Client: The target is an AlpA family phage regulatory protein from Enterobacteriaceae: MTLKTYPITGHARPRATADFLQISTVTLWRWEKNNPEFPKSIRISKRVSVYDAQEIRQWVKAQSAGLEEVV

The starting antibody Fv, numbered sequentially along each chain, is: VH: QVQLVQSGAEVKKPGSSVKVSCKASGGSISNYNIHWVRQAPGQGLEWMGEIKRDLRMDDYNQRFKGRVTITADESTSTAYMELSSLRSEDTAVYYCAREQKIEDSYVILIWGQGTLVTVSS VL: DIVMTQTPLSLSVTPGQPASISCRSSQSLEDIDGDTHLHWYLQKPGQSPQLLIYEVSNRLSGVPDRFSGSGSGTDFTLKISRVEAEDVGVYYCMQNTPSPITFGQGTKLEIK

Here is the predicted structure of the unmutated complex.
């Protein structure tokens, strides 16, 4: 199950990153294009891009910090 | 099985605002990417924007920038779309729709029943 | 924005006969991984849109096998091998890329 194995560090492909975020790969690309604070992918070849998994996890953590309110 | 149930039809005056609700039955709404799409009478579909509440991400079709706000309330499993400065051309049926995972992809799959908003002088 | 152009805009078909709907995009819908973000929806009279085919050619579970999608790049086709009365409605192609989501104008299918 790739969702359970999203890296803590290192690189991950867009599909694995999108699955971790529970969005489509297209939504992932749209967020990268339109949100300056969203982590940027790295193009490593003509047809391959990757994300830094630690940056993705840090970004997620920052988003959830403002949402958690224990009632 | 998740269903999206929207608020009822509204009649509004030009210059006012409307807020349409979209409640998920049988599940949470904040964990999923929720889209809003409208359809003017006798016309095609127009995407307005999206929200994923748990990641505090929202994105809008630039055509509506400054007039549309999409929000969600996790405690009630309800998403909202508010459109301000209404004009007669905003008369349309407004749909919410949710992404769903199918095999390796998330696609827009689940649609609310639609909400007619009529803007008339 | 990516413009999606459907032809024809209206189609009247004798039951049991085939139907074909073309969708052309102003830009390629293929991403760097080779996936193509073109989807087909049917809106039956008085109903919300419903997904038929995702990513060009994948039928959603429960969609009859008389529906098929094909194409690549900017040119896409939805085919119905044998039209039935329940197939009436408006068919939309939809692109989902990093641009805003856009839909074709729709193709109204009627039985004659």
């Amino acid at each position: 199950m790739t969702l359970k194995t999203y890296p803590i560090t290192g690189h991950a492909r867009p599909r694995a990153t999108a699955d971790f975020l529970q969005i489509s790969t297209v939504t992932l690309w749209r967020w990268e294009k339109n949100n300056p604070e969203f982590p940027k992918s790295i193009r490593i070849s003509k047809r391959v891009s990757v994300y830094d998994a630690q940056e993705i996890r840090q970004w997620v953590k920052a988003q959830s910090a403002g949402l958690e309110e224990v009632v | 099985q998740v269903q999206l149930v929207q608020s009822g039809a509204e009649v509004k005056k030009p210059g006012s605002s409307v807020k349409v609700s979209c409640k998920a039955s049988g599940g949470s709404i904040s964990n999923y990417n929720i889209h809003w799409v409208r359809q003017a009478p006798g016309q095609g579909l127009e995407w307005m924007g999206e929200i994923k509440r748990d990641l505090r991400m929202d994105d809008y079709n630039q055509r509506f920038k400054g007039r549309v706000t999409i929000t969600a309330d996790e405690s009630t499993s309800t998403a909202y779309m508010e459109l301000s400065s209404l004009r007669s051309e905003d008369t349309a049926v407004y749909y919410c729709a949710r992404e769903q995972k199918i095999e390796d992809s998330y696609v827009i799959l689940i649609w609310g029943q639609g909400t007619l908003v009529t803007v008339s002088s | 924005d990516i413009v999606m152009t459907q032809t024809p805009l209206s189609l009247s078909v004798t039951p049991g006969q085939p139907a074909s709907i073309s969708c052309r995009s102003s830009q390629s819908l293929e991403d760097i991984d080779g996936d193509t973000h073109l989807h087909w929806y049917l809106q039956k009279p008085g109903q919300s849109p419903q997904l038929l085919i995702y990513e060009v050619s994948n039928r959603l579970s429960g969609v009859p096998d008389r529906f098929s999608g094909s194409g690549s790049g900017t040119d896409f086709t939805l085919k119905i091998s044998r039209v039935e009365a329940e197939d009436v409605g408006v068919y939309y192609c939809m692109q989902n890329t990093p641009s805003p989501i856009t839909f074709g104008q729709g193709t109204k299918l009627e039985i004659k």

Consultant: The complexes are computer models, and every binding outcome is a prediction drawn from them rather than a measurement.

Client: Imagine a mutant that differs from the start only by VL N96W. How would its affinity compare?

Consultant: N96, in CDR-L3, rests against target V26 and hydrogen-bonds to target R30. Predicted affinity is far lower, so the start remains the current lead. The mutant has no reliable pose; tryptophan is probably too large here and unable to preserve that bond.

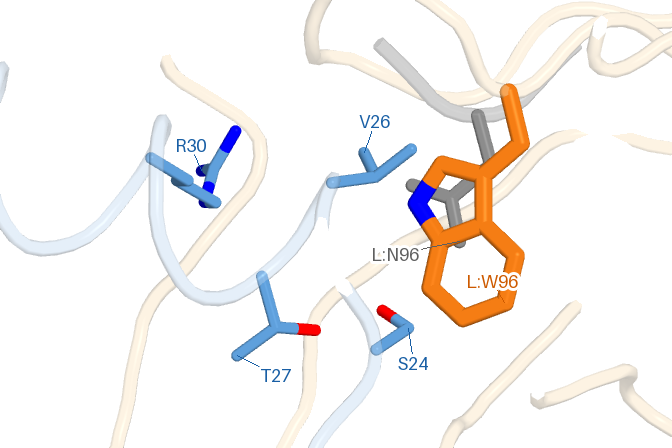
VL N96W near target S24, V26, T27 and R30, with the old side chain gray, the new one orange and target residues blue. These views use one predicted model apiece and draw its polar contacts as dashes; only those that persist from model to model count as bonds in the text.

Client: Is complex formation favoured or disfavoured by VH E99L?

Consultant: E99, in CDR-H3, only grazes target I23, S24 and T27. Formation is strongly disfavoured in the model, and no convincing pose emerges. Such light contacts don't explain the loss, though glutamate may help shape the loop.

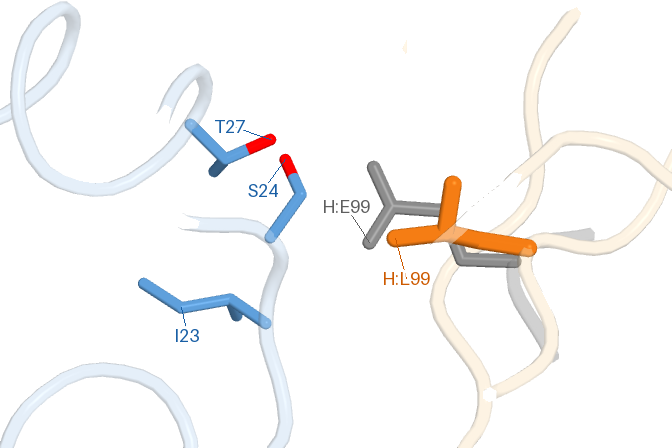
VH E99L with target I23, S24 and T27.

Client: What is the net effect of VH D104Q?

Consultant: D104, in CDR-H3, makes a backbone hydrogen bond to target R15. No net effect on binding is predicted. Glutamine keeps the bond, presumably because it doesn't depend on the side chain.

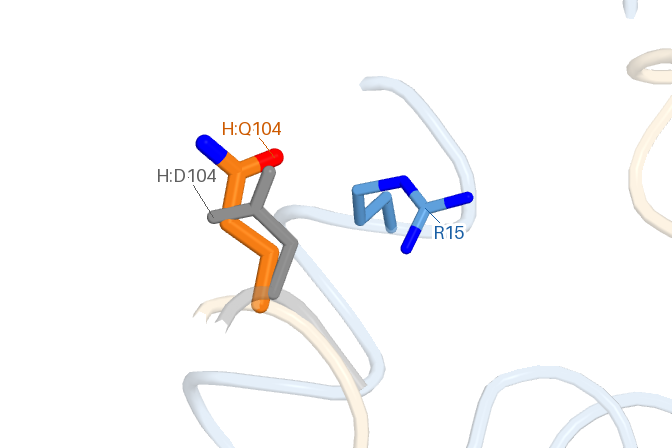
VH D104Q beside target R15.

Client: Before I order VH R56G, does it hurt binding?

Consultant: R56, in CDR-H2, hydrogen-bonds to the backbone of target A62 and Q63 and lies against target Q63, G66 and L67. Yes, predicted binding suffers. The pose becomes uncertain, perhaps because glycine offers no side chain and loosens the loop.

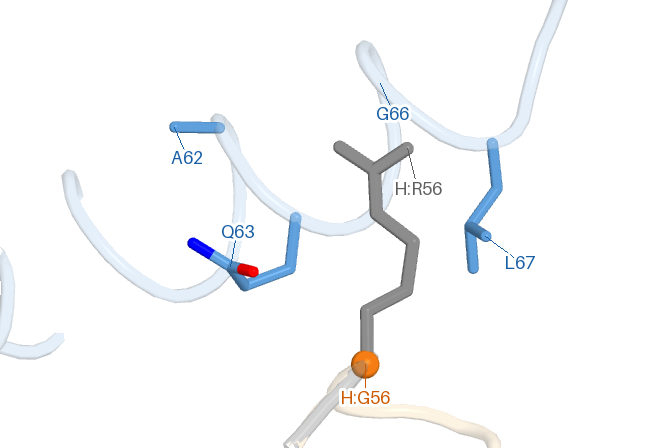
VH R56G with target A62, Q63, G66 and L67.

Client: With VL D33E, does the binder become less sticky?

Consultant: D33, in CDR-L1, forms a salt bridge with target R13. No, the mutant is predicted to be stickier, and it becomes the current lead. Glutamate keeps the bridge and also meets target P14, so its extra methylene probably supplies useful reach.

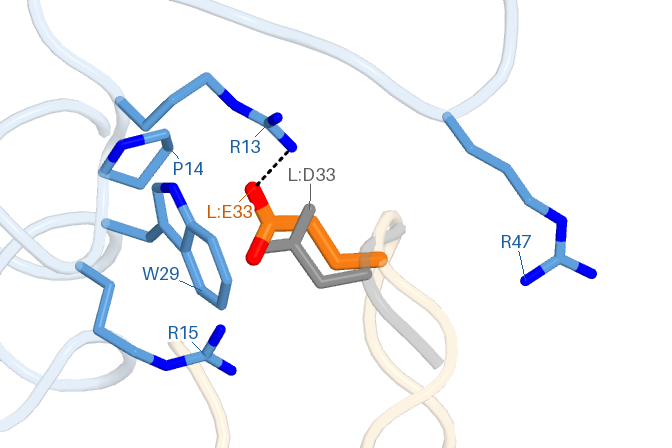
VL D33E among target R13, P14, R15, W29 and R47.

Client: Explain briefly how VL P100G changes binding.

Consultant: P100, in CDR-L3, has no stable contact with the target. The change boosts predicted binding and joins VL D33E in the current lead. Glycine only brushes target R30, while VH D104 now settles against target R15. A more flexible loop may let the binder seat better.

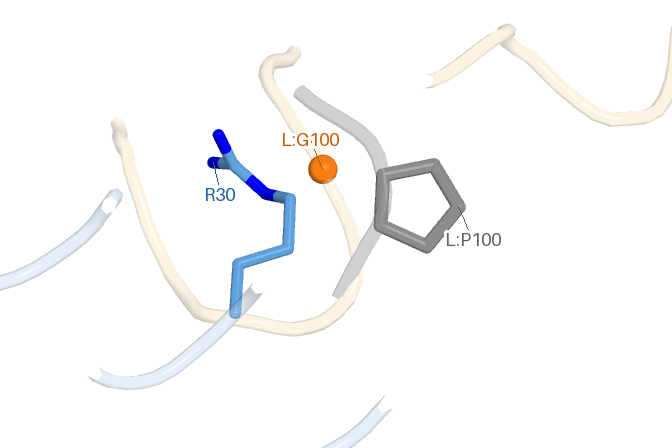
VL P100G near target R30.

Client: Suppose the current lead also carries VL P98W. How does affinity compare?

Consultant: P98, in CDR-L3, sits against target W29 and R30. Computed affinity is much lower. Tryptophan retains only target W29, and packing is lost between VH D104 and target R15 and between VL D31 and target W29. Its bulk probably pushes the partners out of alignment.

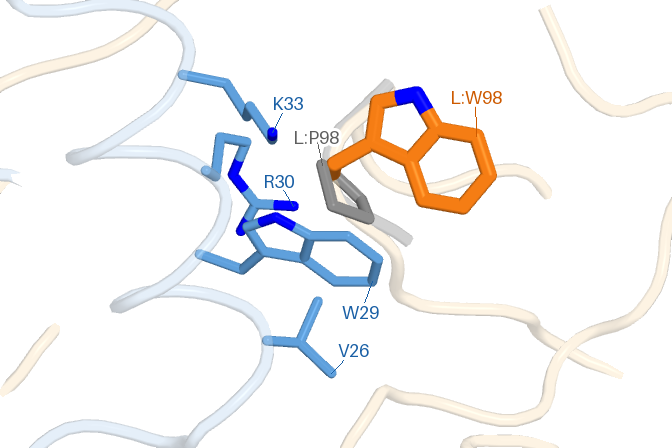
VL P98W with target V26, W29, R30 and K33.

Client: Does VH M57L favour or disfavour the complex?

Consultant: M57, in CDR-H2, nestles against target W31, N35 and W59. The prediction strongly disfavours this mutant. Leucine reaches only target W31, and other contacts go too, including the backbone bond from VH L55 to target Q63. Methionine's long, unbranched chain seems to fit where a branched one cannot.

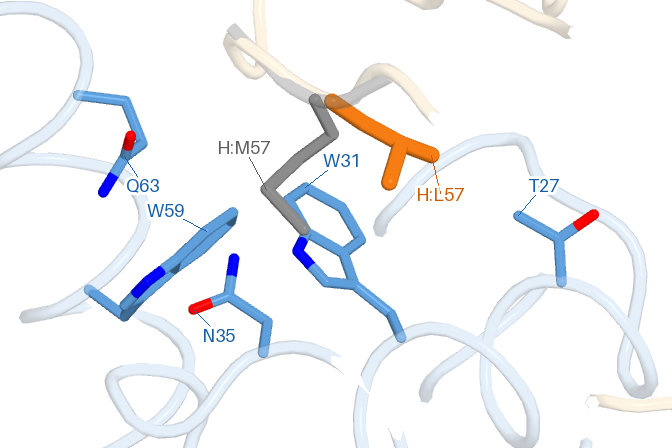
VH M57L among target T27, W31, N35, W59 and Q63.

Client: On balance, what does VH E50D do?

Consultant: E50, in CDR-H2, forms a salt bridge with target R30. A net gain in binding is predicted, and the current lead takes on this change. The shorter aspartate hardly reaches that arginine, and VH D104 loses its packing against target R15. However, VH D59 gains a hydrogen bond to target W31, VH Y106 gains one to target D19, and VL P98 meets target K33. Together these may outweigh the lost bridge.

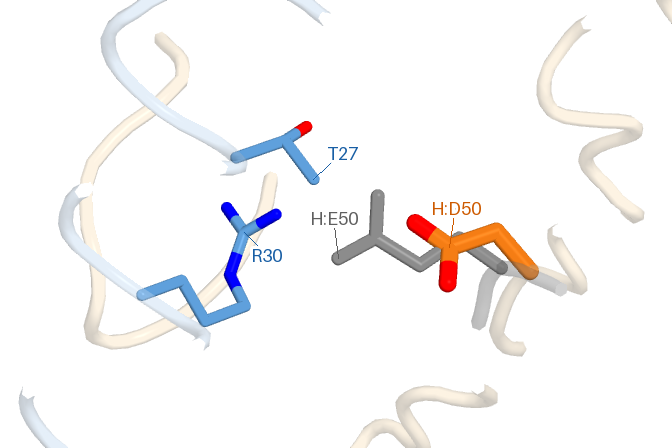
VH E50D beside target T27 and R30.

Client: If VL E30V goes on the order sheet, does binding suffer?

Consultant: In the current lead, this CDR-L1 glutamate just skims target W29. No, the change is predicted to be essentially neutral. Valine makes no lasting contact, while VH D104 regains its packing against target R15. The position probably contributes little in this pose.

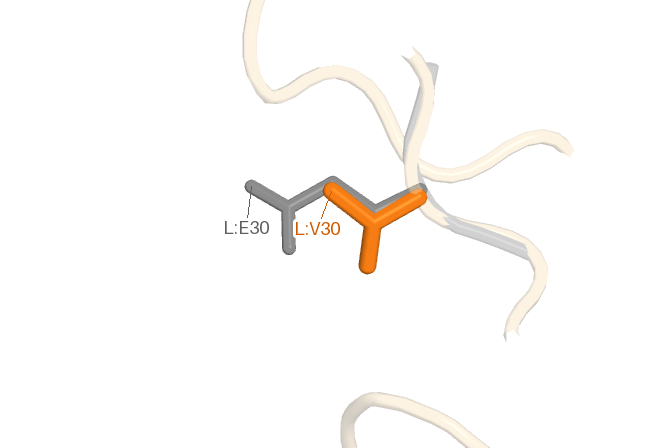
VL E30V, with no target residue close enough to draw.

Client: Is the VH L55I mutant any less sticky?

Consultant: L55, in CDR-H2, tucks against target L21, W31, W59 and V60, with a backbone hydrogen bond to target Q63. Yes, the mutant is modelled as far less sticky. Isoleucine keeps that bond and both tryptophans but loses target L21 and V60. Branching nearer the backbone apparently fills this hydrophobic patch poorly.

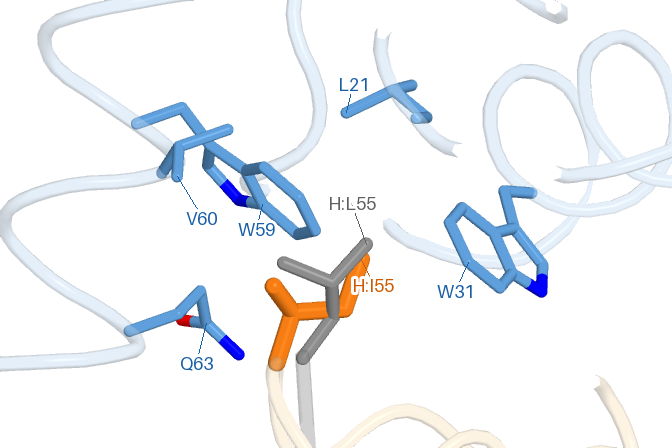
VH L55I among target L21, W31, W59, V60 and Q63.

Client: How does VH K101G affect binding?

Consultant: K101, in CDR-H3, forms a salt bridge with target D19. The change erodes predicted binding. Glycine holds no contact, and VH Y106 also loses its hydrogen bond to target D19. New contacts elsewhere, including a bridge from VH D50 to target R30, seem insufficient to compensate.

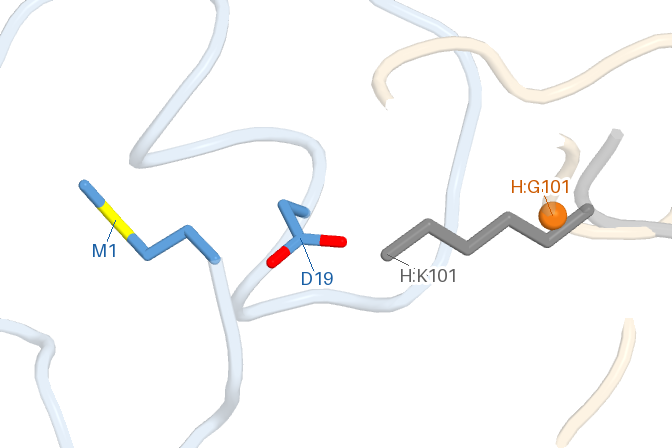
VH K101G near target M1 and D19.

Client: Picture the current lead with just VH M57E added. Where does its affinity stand?

Consultant: The methionine lies against target W31, N35 and W59. Expected affinity is far lower with glutamate, and there is no dependable pose. Burying a charge beside two tryptophans is probably costly.

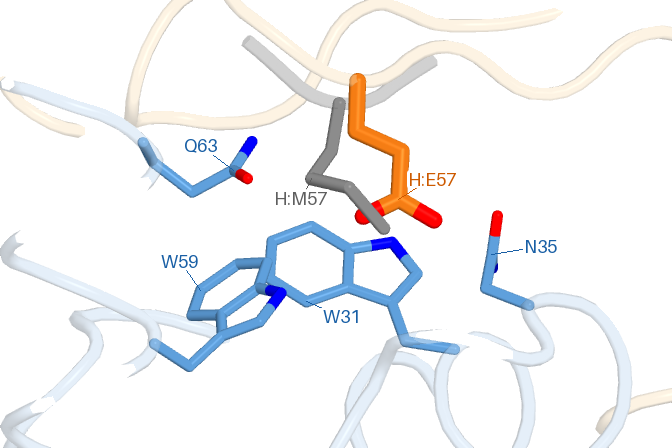
VH M57E laid onto the earlier design's pose, with target W31, N35, W59 and Q63.

Client: Is binding favoured or disfavoured by VH Q100N?

Consultant: Q100, in CDR-H3, makes no consistent target contact. Predicted binding is about the same, so neither. Asparagine also stays clear of the target, which may explain the tolerance, although VL D31 and VL P98 lose some contacts.

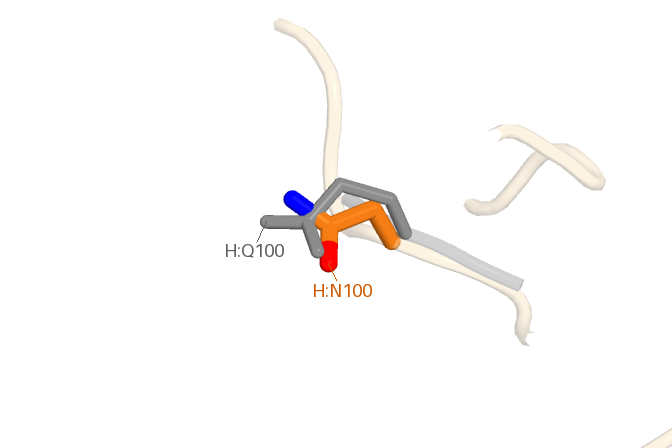
VH Q100N, with no target residue near enough to show.

Client: What is the net result of VL I32L?

Consultant: I32, in CDR-L1, lightly touches target R47 and S49. The model shows no net effect on binding. Leucine leans on target W29 instead, probably trading one modest contact for another.

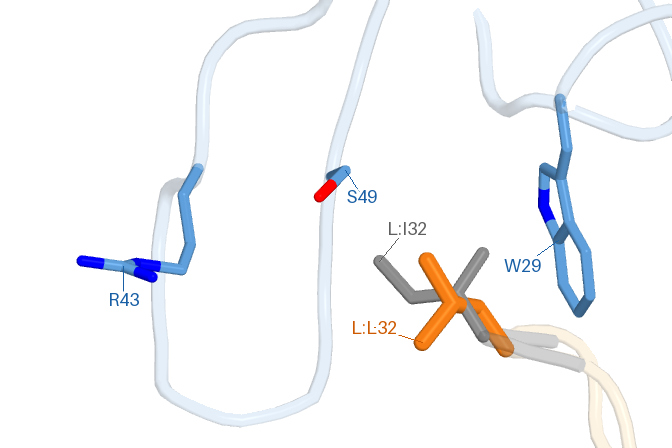
VL I32L with target W29, R43 and S49.

Client: Before ordering VH R56N, should I expect it to hurt binding?

Consultant: In the current lead, R56 lies against target Q63 and hydrogen-bonds to its backbone. No, the prediction is essentially neutral. Asparagine meets target L67 instead, and VH D104 picks up packing against target R15. Given the glycine result, this position may need a side chain, though not necessarily a positive one.

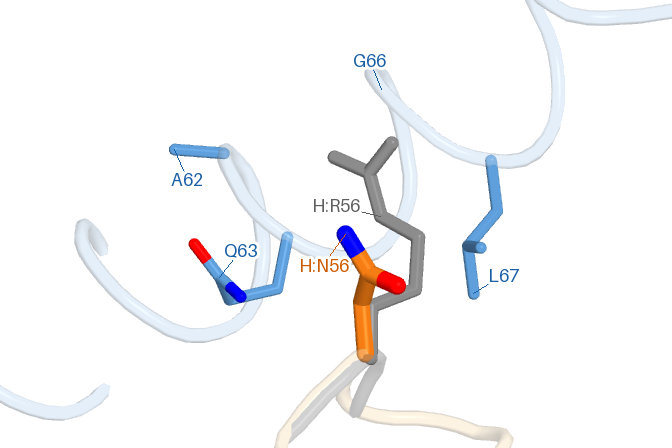
VH R56N beside target A62, Q63, G66 and L67.

Client: Does VL P98E make the binder less sticky?

Consultant: P98 now touches target W29, R30 and K33, with a backbone hydrogen bond to that arginine. No, predicted stickiness is about equal. Glutamate still rests against target R30 and K33. Hydrogen bonds to target T25 disappear, while salt bridges form from VH D59 to target R30 and from VL E30 to target R47. These shifts may cancel out, and glutamate probably suits the basic surroundings better than bulky tryptophan.

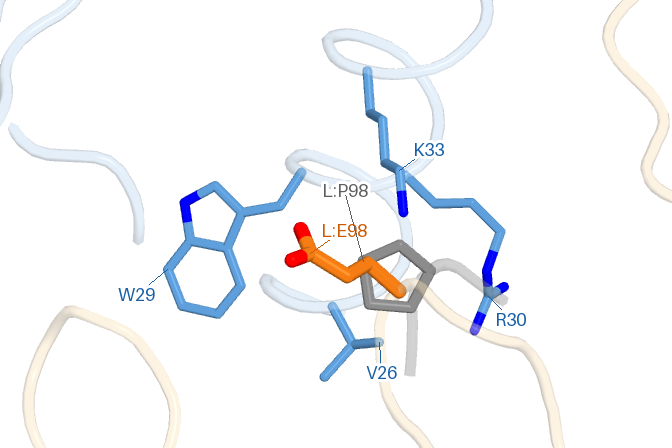
VL P98E among target V26, W29, R30 and K33.

Client: Tell me briefly what VH K52W does to binding.

Consultant: K52, in CDR-H2, hydrogen-bonds to the backbone of target L21 and runs alongside target Q22, I23 and W31. The change sharply erodes computed binding. No trustworthy pose remains; a broad ring probably cannot follow lysine's narrow path or replace its bond.

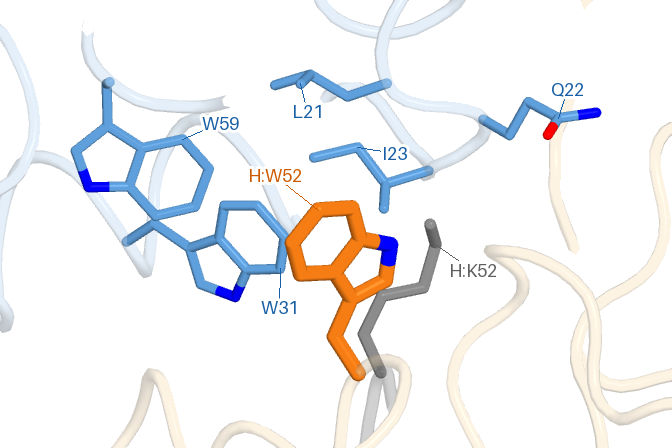
VH K52W with target L21, Q22, I23, W31 and W59.

Client: Which design comes out best overall?

Consultant: The one carrying VH E50D, VL D33E and VL P100G. It is predicted to bind far better than the start, with a confidently modelled interface. Its sequence is: VH: QVQLVQSGAEVKKPGSSVKVSCKASGGSISNYNIHWVRQAPGQGLEWMGDIKRDLRMDDYNQRFKGRVTITADESTSTAYMELSSLRSEDTAVYYCAREQKIEDSYVILIWGQGTLVTVSS VL: DIVMTQTPLSLSVTPGQPASISCRSSQSLEDIEGDTHLHWYLQKPGQSPQLLIYEVSNRLSGVPDRFSGSGSGTDFTLKISRVEAEDVGVYYCMQNTPSGITFGQGTKLEIK

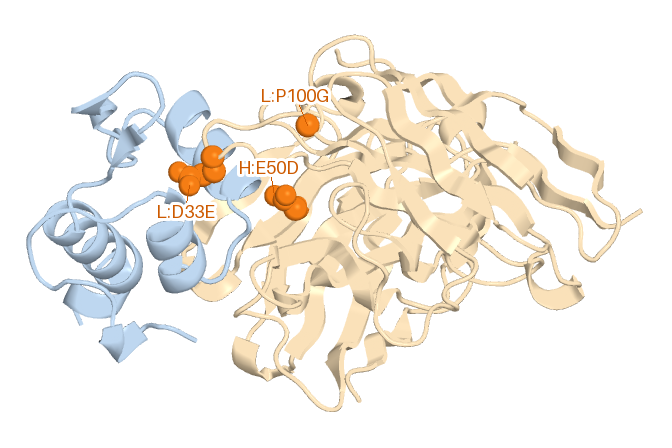
The whole final complex, with the target pale blue, the binder pale orange and side chains that differ from the start as orange spheres.

Client: So what does this target want from a binder?

Consultant: The predictions favour a close fit between CDR-H2 and the hydrophobic patch around target L21, W31 and W59: leucine at VH 55, methionine at VH 57, and a slender, hydrogen-bonding lysine at VH 52. They also favour complementary charges, with VH K101 facing target D19 and the longer acid, glutamate, at VL 33 facing target R13.

Around target R30, they prefer compact residues: aspartate at VH 50, asparagine at VL 96 and glycine at VL 100. VH E99 is worth keeping despite its faint contacts, while VH 56, 100 and 104 and VL 30, 32 and 98 each tolerate at least one alternative.

The models argue against tryptophan at VH 52, VL 96 or VL 98, glycine at VH 56 or VH 101, and a negative charge at VH 57. On the hydrophobic patch, they disfavour even the mild-looking VH L55I and VH M57L, so shape appears to matter there as much as hydrophobicity.